# Reading a minibinder interface on a molybdenum cofactor enzyme

The surface this binder covers runs across two neighbouring stretches of the target, each part helix and part loop. One is rich in aspartates, while the other mixes charged side chains with leucine, glycine, proline and valine. The target is molybdopterin-guanine dinucleotide biosynthesis protein A from Dermacoccus, possibly just one domain of it, and the binder is an 80-residue minibinder that faces it with its second and third helices.

Target sequence: MSTHPEQWTRWVEKACTALDLDPADIDIDLVHELSKNVSHEVTRPLAPVSSYLLGIAVGRRLERGEPVDAAAQREIADRVPLTD

Starting binder: PSIEELLDELERLAREILRVLRNSPGPAAERLRRTARIFLRTVRYIRQKVKDGTATEADREFVRRRVRFARRLLRKAEQQ

The predicted pose of the binder on its target:
């Protein structure tokens, strides 16, 4: 039974509504991937910080009206350093 | 629909949100007006890509999703 993905989707929709965000812009898999990479390649406590930094950078692009589709978000995430 | 038709629709929806909320006070209305202005910035940005010949299917799909989001926000604006 796959209730976990529905729970995640419902929660993200609820949070986006509260923040006036489009849930279609939220790339959960990319965030998990970035967090995992920072946790493994840099240090575990910085994983949530990396997600926060990604959010700020994506938000700045969004405010300019530029697309924040999967490719754009991956390009931004790829700029996060994976070294000390 | 073509990317041009989607852009026209997004522009129409953004302007309608602003019209509906023209005199609405409060932070919820201001956030919706701000989002509508971002939609207009997106329309300008992607129209330039169309003019330059650099617009892609990904751009069209992005605008299509924004049209759906703008429709939801227009309904919210109409309830203010």
């Amino acid at each position: 039974m796959s209730t976990h993905p529905e729970q995640w989707t419902r929660w993200v929709e609820k949070a986006c509504t509260a923040l006036d965000l489009d849930p279609a812009d939220i790339d959960i898999d990319l965030v998990h991937e970035l967090s995992k990479n920072v946790s493994h390649e840099v240090t575990r406590p910085l994983a949530p910080v990396s997600s926060y930094l990604l959010g700020i950078a994506v938000g700045r692009r969004l405010e300019r009206g530029e697309p924040v589709d999967a490719a754009a978000q991956r390009e931004i995430a790829d700029r996060v350093p994976l070294t000390d | 629909p073509s990317i041009e038709e989607l852009l026209d629709e997004l522009e129409r929806l953004a302007r309608e949100i602003l019209r509906v909320l023209r005199n609405s006070p409060g932070p919820a209305a201001e956030r919706l007006r701000r989002t509508a202005r971002i939609f207009l910035r997106t329309v300008r940005y992607i129209r330039q890509k169309v003019k330059d010949g650099t617009a892609t299917e990904a751009d069209r799909e992005f605008v299509r999703r924004r049209v759906r989001f703008a429709r939801r926000l227009l309904r919210k604006a109409e309830q203010q």

All structures and binding outcomes here come from computation, not from experiment. Each variant is compared with the parent sequence, the best design up to that point, and every mutation is in the binder.

## 1. Isoleucine 38 to glycine, arginine 66 to histidine

Together, these mutations are predicted to impair binding severely. In the parent, Ile38 on helix 2 rests against the target's Leu62 and Glu63, and Arg66 on helix 3 forms salt bridges with its Asp22 and Asp25. The variant cannot be placed reliably. Glycine has no side chain and histidine is short and mostly neutral, so either could be responsible.

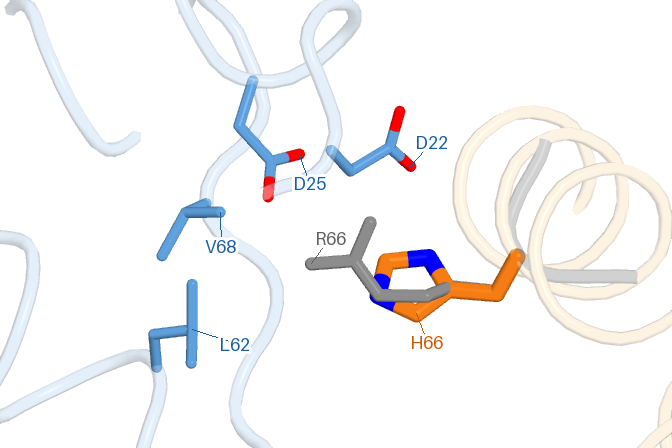
Arginine 66 to histidine, overlaid on the parent's pose near target Asp22 and Asp25, with the old side chain gray, the new one orange and target residues blue. Here and below, any dashes link polar atoms that lie close in one sampled model; the text goes by what most predictions agree on, which may be fewer bonds.

## 2. Phenylalanine 62 to tyrosine, arginine 72 to proline

The predicted effect is positive. Tyr62 keeps phenylalanine's contacts with the target's Pro67 and Val68 and adds a hydrogen bond to the Val68 backbone. Pro72 gives up arginine's salt bridge to target Asp22, and proline usually strains a helix. The hydrogen bond is the likelier source of the gain, although the mutations are not separated. Both join the parent sequence.

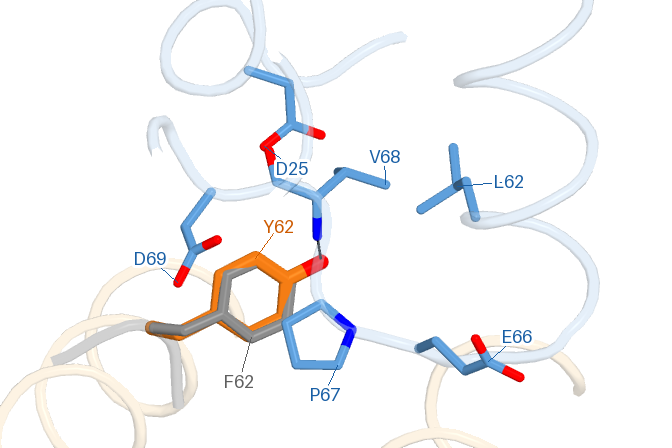
Phenylalanine 62 to tyrosine, beside target Pro67 and Val68.

## 3. Arginine 65 to tryptophan

This mutation is predicted to impair binding. Arg65, on helix 3, donates a hydrogen bond to the backbone of target Ala24, whereas tryptophan finds no lasting partner. The binder's Phe69 also loses contact with target Leu21, suggesting that the bulky ring disturbs the local fit.

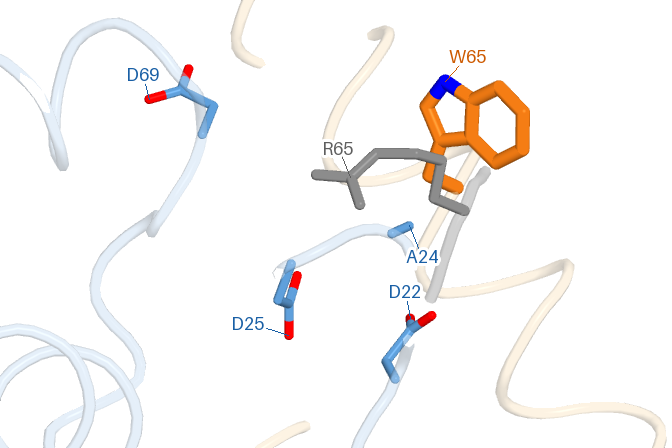
Arginine 65 to tryptophan, near target Asp22, Ala24 and Asp25.

## 4. Tyrosine 45 to threonine, lysine 76 to alanine

Here the predicted effect is strongly negative. Tyr45, on helix 2, lies against the target's Glu66 and Pro67, but the much smaller threonine only grazes its Arg64 and Gly65. On helix 3, Ala76 drops lysine's salt bridge to target Asp20. This variant alone cannot say which loss matters more.

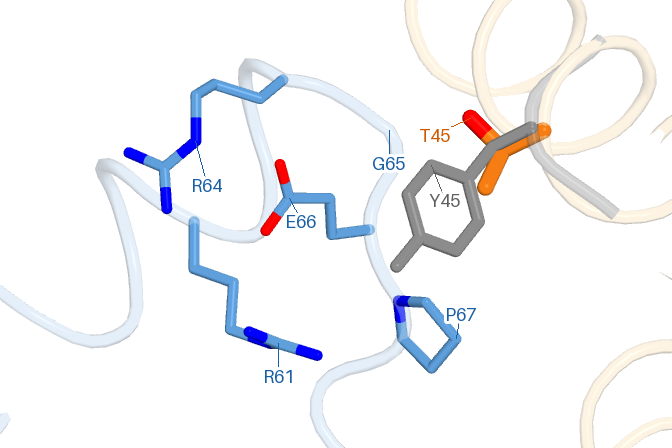
Tyrosine 45 to threonine, alongside the target stretch from Arg64 to Pro67.

## 5. Arginine 65 to tyrosine

Tyrosine here is predicted to impair binding. The hydrogen bond to the target's Ala24 backbone disappears, and the ring merely brushes Asp22 and Ala24. This acidic edge of the target seems to suit a flexible, positive side chain better than an aromatic one.

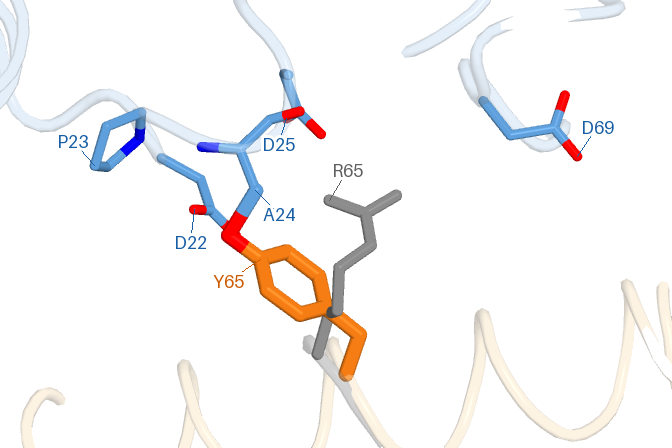
Arginine 65 to tyrosine, near target Asp22 and Ala24.

## 6. Threonine 42 to phenylalanine

The predicted effect is negative, and large. Thr42, on helix 2, sits against target Gly65 and hydrogen bonds to its backbone. With phenylalanine, no dependable complex emerges. Glycine lets a helix approach closely, so there is probably no room for a ring, which also cannot replace the hydroxyl.

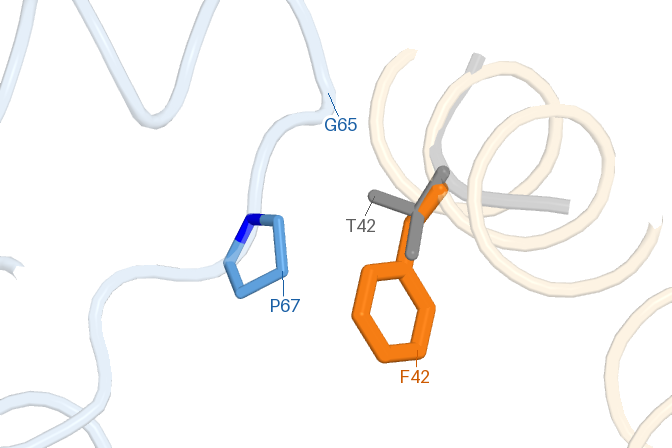
Threonine 42 to phenylalanine, with target Gly65 and Pro67.

## 7. Tyrosine 45 to leucine

Leucine is predicted to impair binding. It contacts the target's Gly65 and Glu66 but no longer Pro67. Nearby, the binder's Ile38 loses target Leu62, and its Thr42 no longer nestles against Gly65. Aromatic rings pair well with proline, and this one may help seat the whole helix.

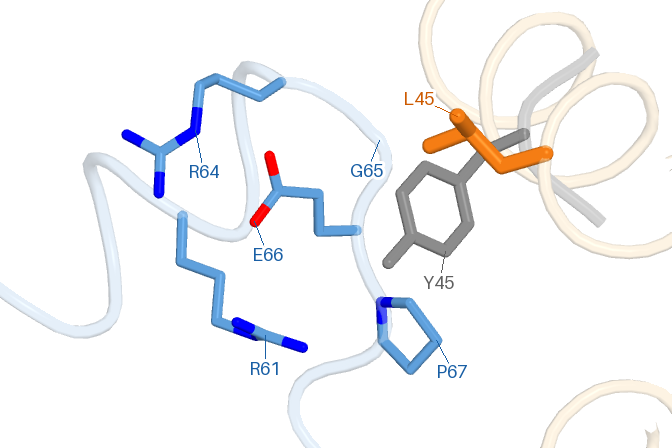
Tyrosine 45 to leucine, next to target Gly65, Glu66 and Pro67.

## 8. Arginine 66 to lysine

This conservative swap is predicted to improve binding. Lysine preserves the salt bridges to the target's Asp22 and Asp25, and the binder's Ile46 now meets target Pro67. Perhaps the slimmer side chain lets the helices settle closer. Lys66 enters the parent sequence.

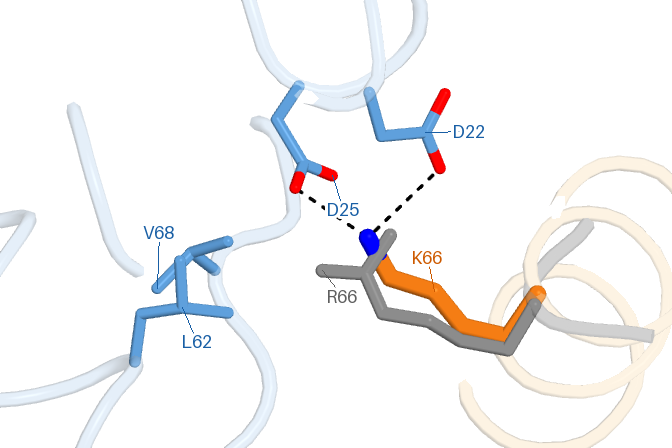
Arginine 66 to lysine, facing target Asp22 and Asp25.

## 9. Lysine 66 to tyrosine

The predicted effect is sharply negative. Tyrosine lies against the target's Asp22, Asp25 and Leu62 and hydrogen bonds to Asp25, while the binder's Arg65 takes over the salt bridges to both aspartates. Ile46, however, loses target Pro67. A neighbour's charge apparently cannot make up for a bulky, neutral residue at position 66.

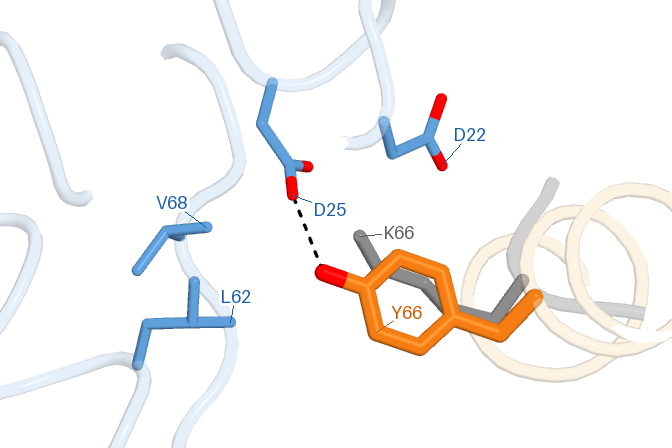
Lysine 66 to tyrosine, with target Asp22, Asp25 and Leu62.

## 10. Arginine 34 to glutamate

Predicted binding is essentially unchanged. Arg34, on helix 2, forms a salt bridge with target Glu63, and glutamate puts a like charge there instead. The contacts would suggest a penalty and do not explain its absence.

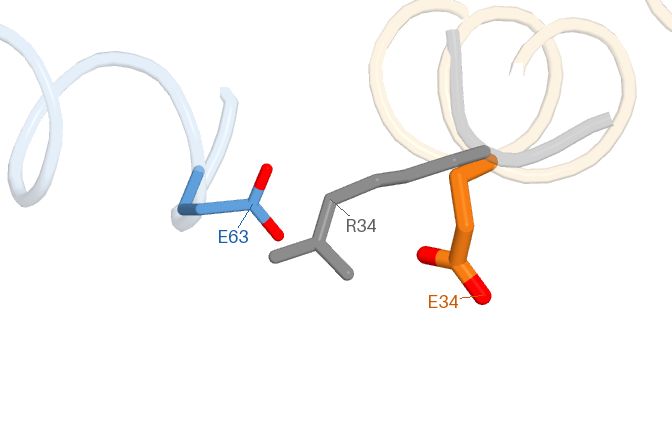
Arginine 34 to glutamate, close to target Glu63.

## 11. Arginine 34 to valine, lysine 66 to alanine

This pair is predicted to impair binding greatly. Neither replacement can form the parent's salt bridges, from Arg34 to target Glu63 and from Lys66 to target Asp22 and Asp25, and the binder's placement becomes uncertain. Since position 34 tolerates charge reversal, losing Lys66 is the likelier cause, though valine is not tested alone.

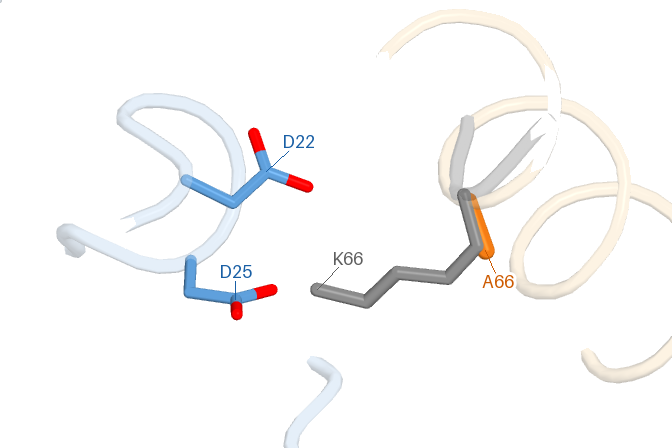
Lysine 66 to alanine, overlaid on the parent's pose by target Asp22 and Asp25.

## 12. Arginine 65 to lysine

The predicted effect is neutral. In the current parent, Arg65 only skims the target's Asp22, Ala24 and Asp69, while lysine leans on Ala24. Keeping a flexible, positive side chain appears sufficient, and the parent retains arginine.

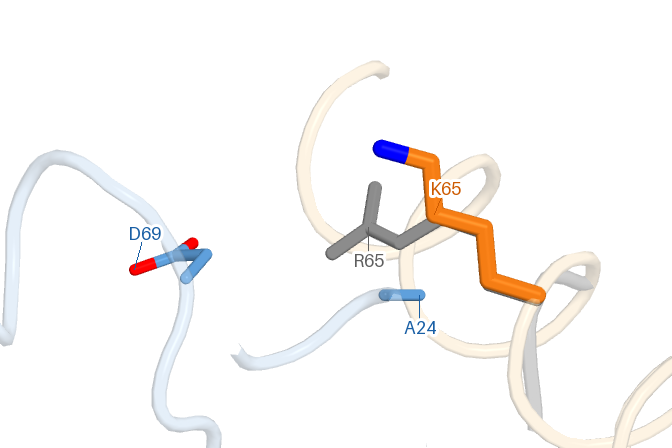
Arginine 65 to lysine, with target Ala24 and Asp69.

## 13. Threonine 42 to serine, tyrosine 45 to lysine

The combined predicted effect is strongly negative. The parent uses these residues to hold the target's Gly65, Glu66 and Pro67, and the variant has no trustworthy bound arrangement. Serine keeps a hydroxyl but lacks threonine's methyl group, and lysine offers no ring to the proline. Their shares of the loss are unresolved.

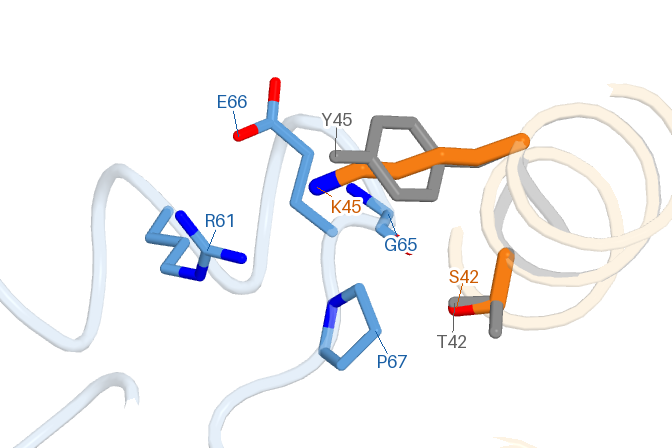
Threonine 42 to serine and tyrosine 45 to lysine, overlaid on the parent's pose near target Gly65, Glu66 and Pro67.

## 14. Tyrosine 62 to leucine

This mutation is predicted to impair binding badly. Tyr62 now spans the target's Pro67, Val68 and Asp69 and hydrogen bonds to the Val68 backbone. Leucine has neither ring nor hydroxyl, and the complex cannot be modelled with confidence, so hydrophobicity alone seems insufficient.

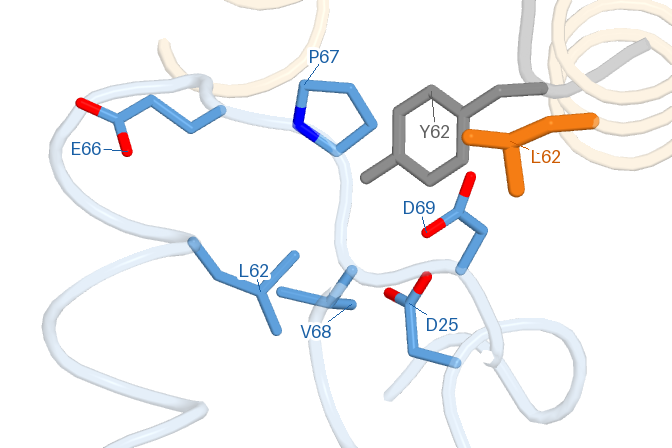
Tyrosine 62 to leucine, by target Pro67, Val68 and Asp69.

## 15. Lysine 76 to methionine

Predicted binding hardly moves. The salt bridge to target Asp20 is lost, and methionine makes no consistent contact in its place. That bridge looks dispensable, which points to Tyr45 as the probable cause of the loss in variant 4. The parent keeps lysine.

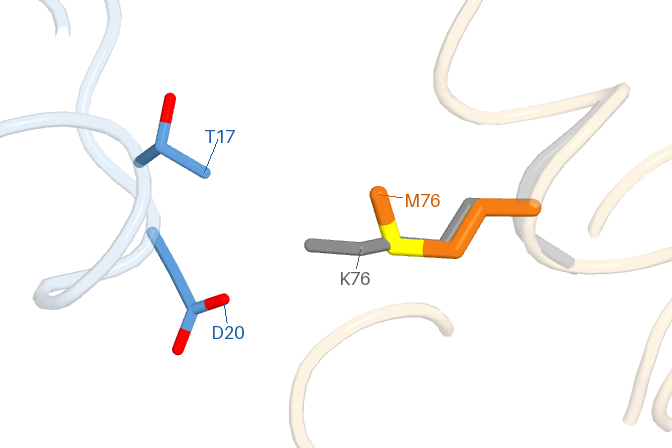
Lysine 76 to methionine, near target Thr17 and Asp20.

## 16. Glutamate 30 to arginine, tyrosine 62 to phenylalanine

The predicted effect is negative. Position 30, on helix 2, stays out of regular contact with the target either way. Phe62 retains target Pro67 but loses Val68, including the hydrogen bond, and Asp69, while the binder's Ile38 slips off target Leu62. The missing hydroxyl is the natural suspect, though Arg30 could act indirectly.

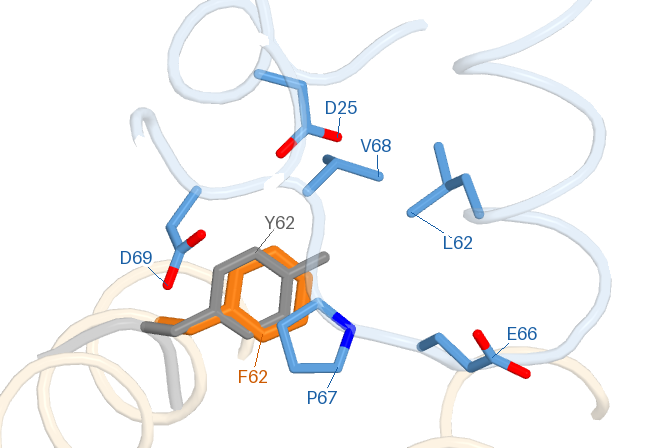
Tyrosine 62 to phenylalanine, with target Pro67, Val68 and Asp69.

## 17. Tyrosine 62 to threonine

Threonine is predicted to impair binding substantially. It makes only glancing contact with target Pro67, and the binder's Ile38 again loses target Leu62. Its hydroxyl presumably sits on too short a side chain to reach the Val68 backbone.

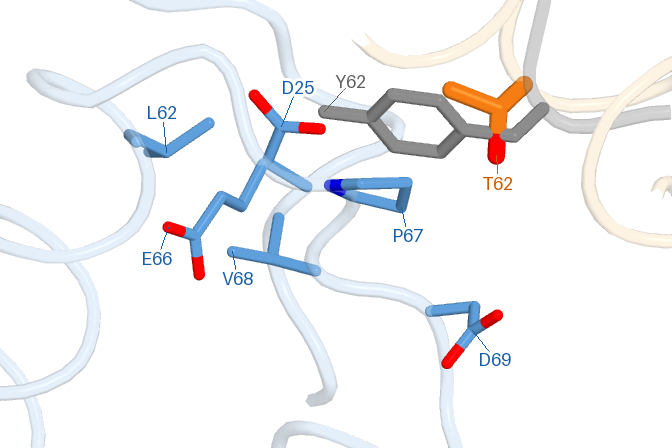
Tyrosine 62 to threonine, near target Pro67 and Val68.

## What this target wants from a binder

The best design is variant 8, which differs from the start by phenylalanine 62 to tyrosine, arginine 66 to lysine and arginine 72 to proline. It is predicted to bind far better than the starting design, with a confidently modelled interface.

Final binder: PSIEELLDELERLAREILRVLRNSPGPAAERLRRTARIFLRTVRYIRQKVKDGTATEADREYVRRKVRFARPLLRKAEQQ

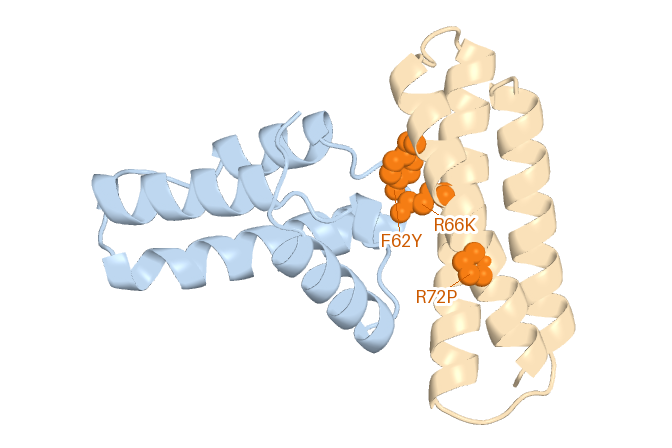
The final complex, with the target pale blue, the binder pale orange and side chains that differ from the start as orange spheres.

The predictions favor a close grip on the target loop from Gly65 to Asp69. On the binder, that means a small, hydrogen-bonding threonine at 42, a tyrosine at 45 against target Pro67, and a tyrosine at 62 reaching the target's Val68 backbone. Facing the target's Asp22 and Asp25, they favor a positive charge at binder position 66, with lysine ahead of arginine.

The binder's Ile38, Ile46 and Phe69 add nonpolar contacts, and its Arg31 and Arg41 pair with target Asp20 and Glu63, but none is tested alone. The salt bridges from binder positions 34 and 76 appear optional, position 65 accepts arginine or lysine, and Pro72 is carried along without evidence that it helps.

The changes to avoid, according to the predictions, are bulk at binder position 42, aromatic rings at 65 or 66, and smaller, nonaromatic replacements for Tyr45 or Tyr62.